The target was a DUF86 domain-containing protein: MSRSTPELLSEALVHLELASSYAGVDDLDQLVIDAICMRLSAGIEVLARLDPNARSRLFGGNWQFMWGMRNRIAHGYLMVDSDIVQQTIETDLPDIVRAVKRELSGV

The starting binder was a nanobody, numbered sequentially along its chain: QLQLVESGGGLVQAGGSLRLSCTASGSTASMGWFRQGPGKEREFVAYISVSSGSTYYADSVKGRFTISRDNAKNTLYLQMNSLKSEDTAVYYCAAAQYGFFGPNVWGKGTRVTVSS

Modelled complex:
Amino acid sequence: MSRSTPELLSEALVHLELASSYAGVDDLDQLVIDAICMRLSAGIEVLARLDPNARSRLFGGNWQFMWGMRNRIAHGYLMVDSDIVQQTIETDLPDIVRAVKRELSGV
Amino acid sequence: QLQLVESGGGLVQAGGSLRLSCTASGSTASMGWFRQGPGKEREFVAYISVSSGSTYYADSVKGRFTISRDNAKNTLYLQMNSLKSEDTAVYYCAAAQYGFFGPNVWGKGTRVTVSS
């Protein structure tokens, strides 16, 4: 059975919020960075299962950029620089999480 | 600081063509074009990955617009053919630096007006 939009949004949110939580630990070593990247990738992959119209409503044209980052993680192009990972968590992720949460409360 | 400067906007008759340019002052992971028509929200037009060259287009422009990039000049292009009045908008260049999910740098925009 296909997962519903709320189920997909809830699953994606679990991954994305874990990524944010992992970034808050005292020691952001390579293992933690890899775990963060895996959670970011998993969250975006779940969002990729949304109906295209739902994705466009939620993220607009940013979706193509989000998918591009997931592909860079999957191919190992995203380097392991903790400053860049933290910057992603601080500047990009909150807007994505907010959009997902707003959609969940509206459905 | 990464800066994006668009050019090439102007007034054109329906059915005509324009080529927009966007020069980036530094490295980018991906780039794209967005547009905002009068009284409308900003909408996606086209995307290109710098490393792979993969492209993606909004349905409304597919087959009429072509995104491309000159790596030597660090310049993004949007070739717009068969222009329609609904293509009238301010066109924005956008870039994602390495490590960002979405565009984190935006140009000031260039205005395109398509007259009937």

All structures and changes in binding described here were predicted, not measured.

## Variant 1: A29S

Mutation A29S in the binder left predicted binding about as it was. Ala29 had rested against the target's Arg72, whereas serine only grazed it, suggesting that this small contact mattered little. The starting design remained the running best.

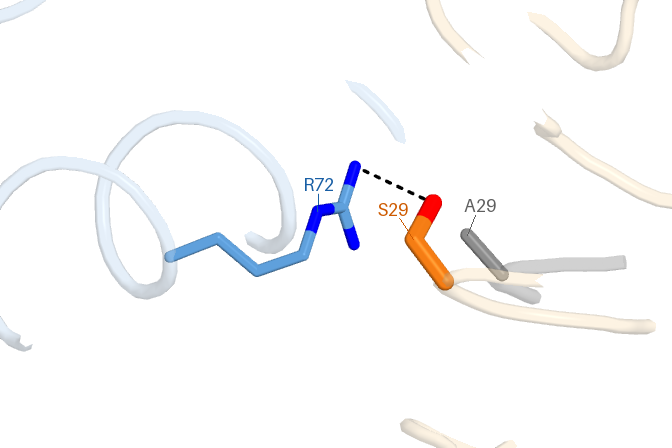
A29S beside target Arg72, with the old side chain in gray, the new one in orange and the target in blue. Here and below, any dashes link polar atoms that lie close in one sampled model; the description keeps to bonds found in a majority of the models.

## Variant 2: F101L

The modelled interaction with the target benefited from F101L. Phe101 had lain among the target's Leu40, Ile44, Met66, Met69, Thr88, Asp92 and Ile96. Leucine no longer reached Leu40 or Ile44, but kept the packing against Met69, Thr88, Asp92 and Ile96 and the backbone hydrogen bonds to Met66 and Asp92. It may have fitted this largely hydrophobic pocket between helices more easily than a rigid ring. F101L was carried forward.

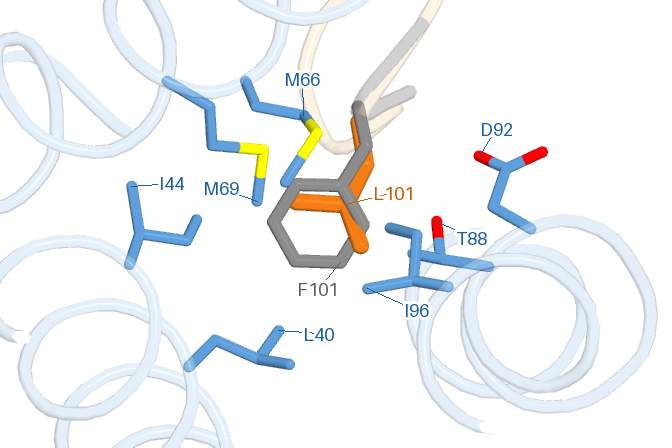
F101L among target Leu40, Ile44, Met66, Met69 and Ile96.

## Variant 3: F100R

Following F100R, predicted binding was greatly enhanced. Phe100 had leaned on the target's Ile84 and Gln87. Arginine preserved those contacts and added packing against Thr88, a hydrogen bond to Gln87 and a salt bridge with Asp92. Its long stem probably replaced the ring's nonpolar surface, while its charged tip engaged polar groups that phenylalanine could not. F100R joined the running best.

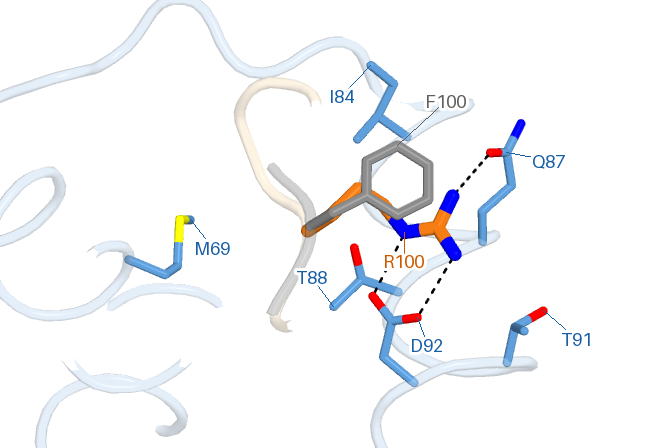
F100R with target Ile84, Gln87, Thr88 and Asp92.

## Variant 4: M31Y

With M31Y, the binder was expected to bind about as tightly as the running best. Methionine and tyrosine both only skimmed the target's Phe65, so the new ring apparently had little to work with. Met31 was kept.

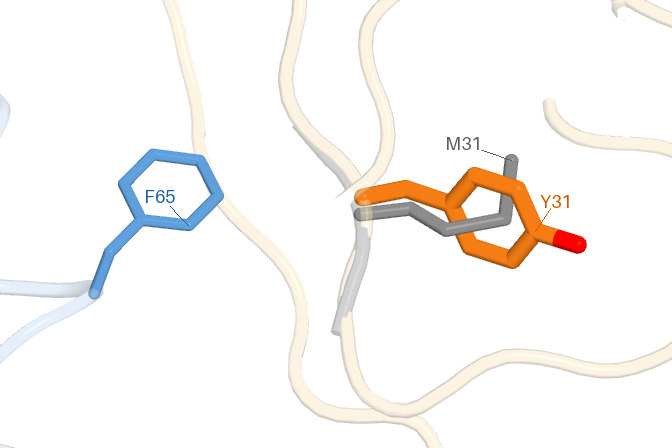
M31Y near target Phe65.

## Variant 5: Y56F

The conservative mutation Y56F made little difference to computed binding. Either ring lay against the target's Gln64, which suggested that the hydroxyl was dispensable. The running best retained Tyr56.

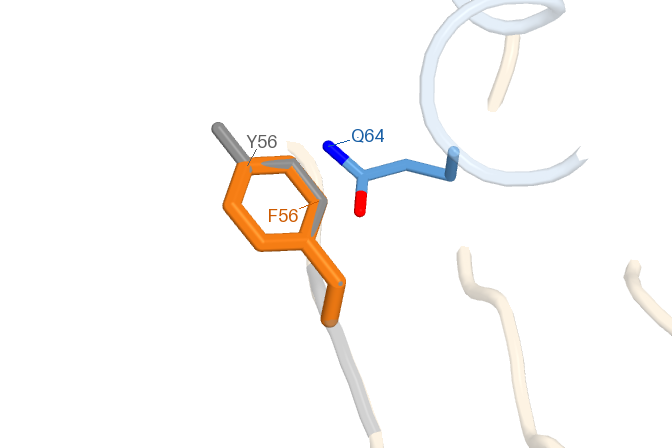
Y56F beside target Gln64.

## Variant 6: G32I

The predicted interaction suffered badly in the G32I variant. Gly32 had made only glancing contact with the target's Phe65, and with isoleucine the binder could not be placed reliably. There may have been no room for a branched side chain. Gly32 stayed.

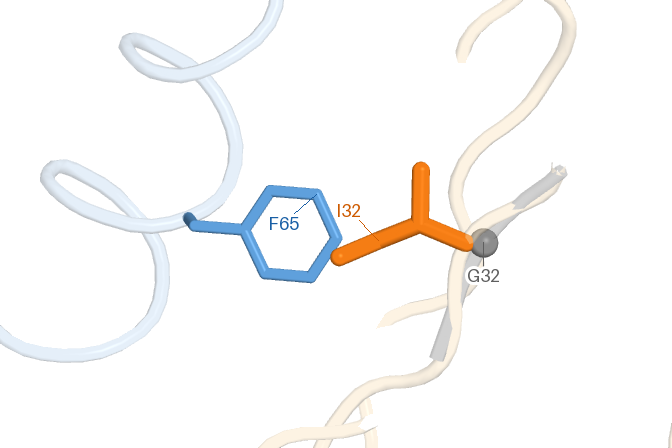
G32I near target Phe65, with the variant laid onto the earlier design's pose.

## Variant 7: P103A

After P103A, modelled binding was sharply reduced. Alanine still touched the target's Phe65, as proline had, but the binder sat in a different pose. The local contact did not explain the loss; proline's rigidity may have held the binding loop in shape. The mutation was dropped.

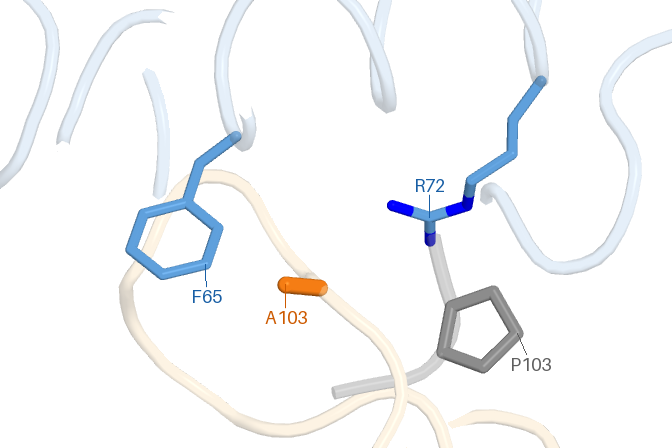
P103A with target Phe65 and Arg72, the old binder laid onto the new pose.

## Variant 8: R100S

Following R100S, the binder was predicted to bind far less tightly, and no dependable arrangement of the complex emerged. Serine was presumably too short to reproduce arginine's salt bridge with the target's Asp92 or its packing along Ile84, Gln87 and Thr88. Arg100 remained in the running best.

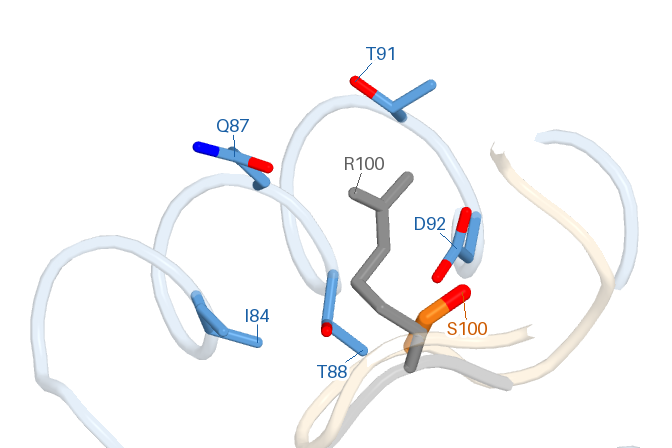
R100S overlaid on the earlier pose, with target Ile84, Gln87, Thr88 and Asp92.

## Variant 9: R100A

Mutation R100A greatly weakened computed binding. Alanine merely brushed the target's Met69, Arg72, Ile84 and Thr88, and arginine's bonds to Gln87 and Asp92 were gone. Together with the serine variant, this suggested that the position needed reach, ideally with a positive charge. The running best was unchanged.

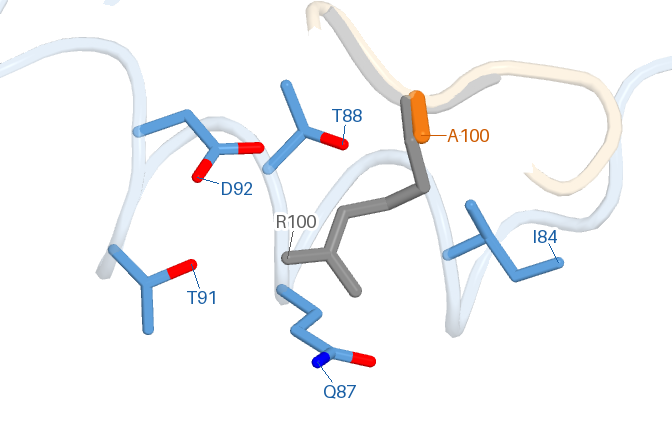
R100A facing target Ile84, Gln87, Thr88 and Asp92.

## Variant 10: L101I

The modelled interaction suffered heavily with L101I. Isoleucine touched much the same pocket as leucine, but the backbone hydrogen bonds to the target's Asn62 and Met66 disappeared. The binder's neighbouring Arg100 also lost its packing against target Ile84, Gln87 and Thr88. Branching next to the backbone may have shifted the loop, even though the side chain was no larger. Leu101 was retained.

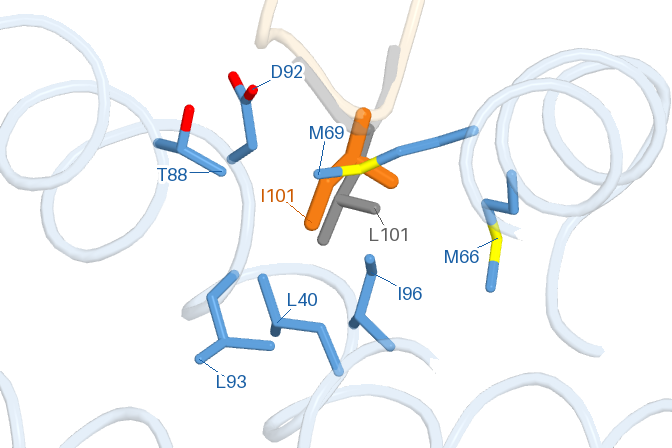
L101I among target Met66, Met69, Thr88, Asp92 and Ile96.

## Variant 11: G99E

Following G99E, predicted binding was reduced. Glutamate kept glycine's backbone hydrogen bond to the target's Thr88 and added contact with Met69 and Arg72, though without a salt bridge. Meanwhile, the binder's Ala29 and Tyr98 lost their packing against Arg72, so the new side chain may have displaced more than it supplied. Gly99 was kept.

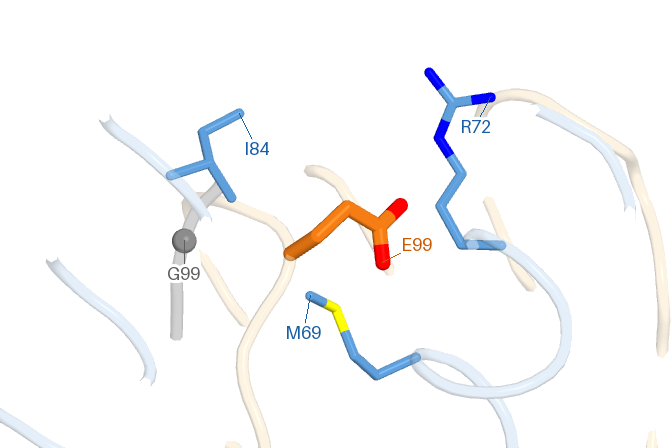
G99E with target Met69, Arg72 and Ile84, the old binder laid onto the new pose.

## Variant 12: Y47R

With Y47R, the binder was expected to hold the target far less tightly. Tyr47 had lain against the target's Gln64 and Phe65, while the arginine variant had no well-defined placement. A flexible, charged side chain was probably a poor substitute for a ring on this partly aromatic surface. The mutation was set aside.

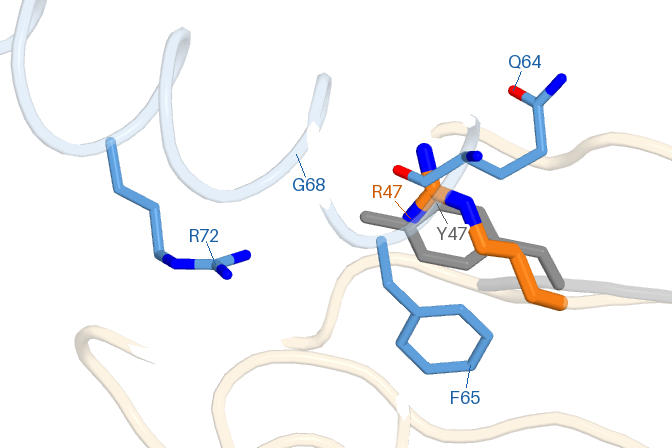
Y47R overlaid on the earlier pose, with target Gln64, Phe65, Gly68 and Arg72.

## Variant 13: Y56R

Mutation Y56R in the binder severely weakened predicted binding. Tyr56 had rested on the target's Gln64, and with arginine the binder's position became uncertain. Since phenylalanine had been tolerated, the likely problem was losing the ring or introducing a charge. Tyr56 stayed.

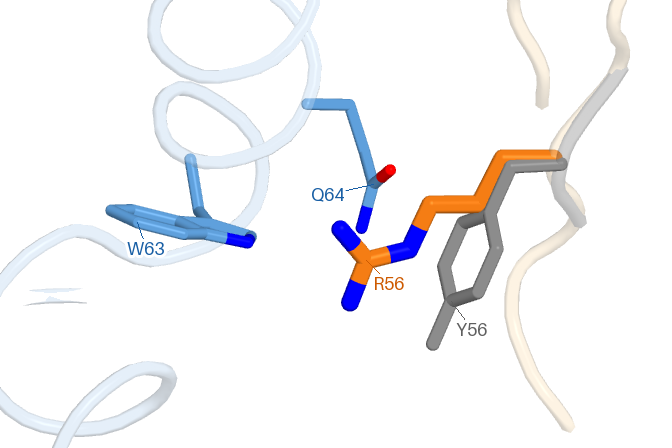
Y56R overlaid on the earlier pose, beside target Trp63 and Gln64.

## Variant 14: P103F

The computed interaction deteriorated greatly in the P103F variant. Proline had sat against the target's Phe65, but phenylalanine gave no trustworthy model of the complex. Both a smaller and a larger replacement had now fared poorly, consistent with a need for proline's particular shape and backbone constraint. Pro103 was retained.

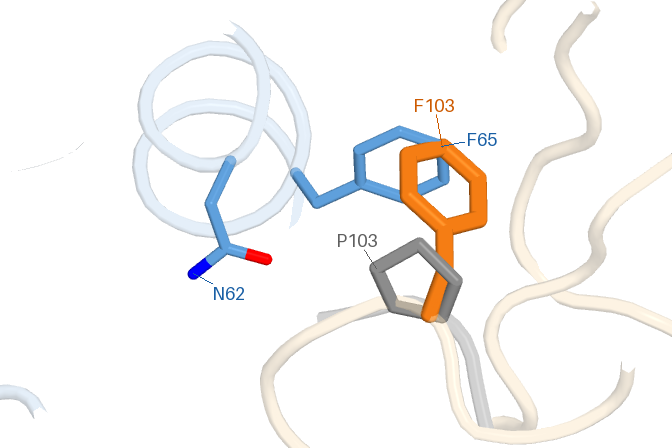
P103F overlaid on the earlier pose, near target Asn62 and Phe65.

## Variant 15: Y98E

After Y98E, predicted binding was enhanced. Tyrosine had simply leaned on the target's Arg72. Glutamate kept that contact, formed a salt bridge with the same arginine and also touched the target's Leu78. The charge pairing probably explained the gain, and placement seemed to matter, since glutamate at binder position 99 had formed no such bridge. Y98E entered the running best.

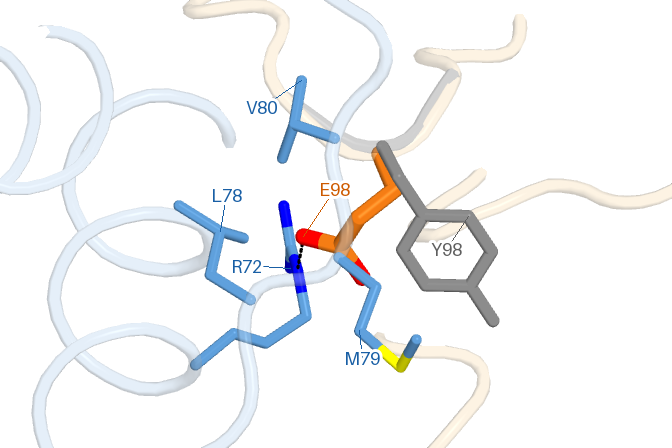
Y98E with target Arg72, Leu78, Met79 and Val80.

## Variant 16: G99I

Following G99I, the binder was predicted to bind much less tightly. Isoleucine reached the target's Met69, Tyr77, Val80 and Val85, but the backbone hydrogen bond to Thr88 was lost, as was the salt bridge from binder Glu98 to target Arg72. As with G99E, a side chain here seemed to gain contacts at its neighbours' expense. The mutation was not kept.

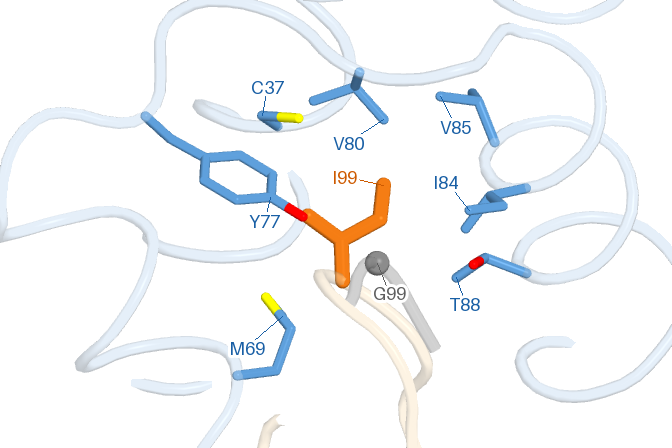
G99I among target Met69, Tyr77, Val80, Val85 and Thr88.

## Final design and the target's preferences

The best design overall combined Y98E, F100R and F101L and was predicted to bind far better than the start: QLQLVESGGGLVQAGGSLRLSCTASGSTASMGWFRQGPGKEREFVAYISVSSGSTYYADSVKGRFTISRDNAKNTLYLQMNSLKSEDTAVYYCAAAQEGRLGPNVWGKGTRVTVSS

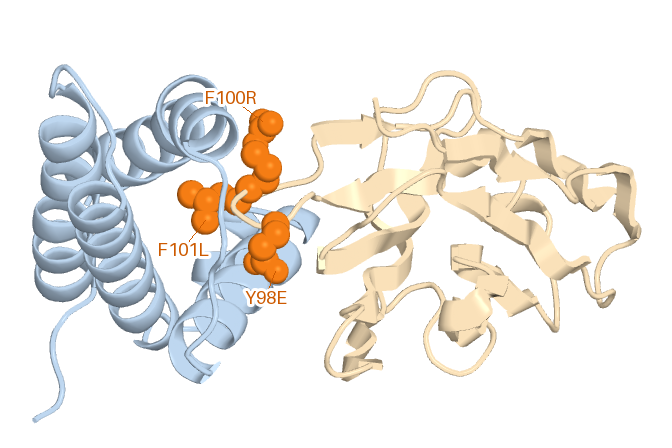
The final complex, with the target in pale blue, the binder in pale orange and the side chains that differ from the start as orange spheres.

The predictions favored an interface built around binder residues 98 to 103. Glutamate suited position 98, opposite the target's Arg72. Position 100 did best with arginine, whose long, positive side chain lay along the target's Ile84, Gln87 and Thr88 and paired with Asp92. At position 101, leucine was preferred to phenylalanine or isoleucine in the pocket lined by target Met69 and Ile96. Outside this loop, the predictions favored aromatic rings at binder positions 47 and 56, against the target helix bearing Gln64 and Phe65.

The models disfavored replacing the binder's Gly99 or Pro103, adding bulk at Gly32, putting a small residue at position 100, or putting arginine at 47 or 56. They were largely indifferent to the mutations tried at 29 and 31. Added contacts appeared to help only when they left the loop's key interactions in place.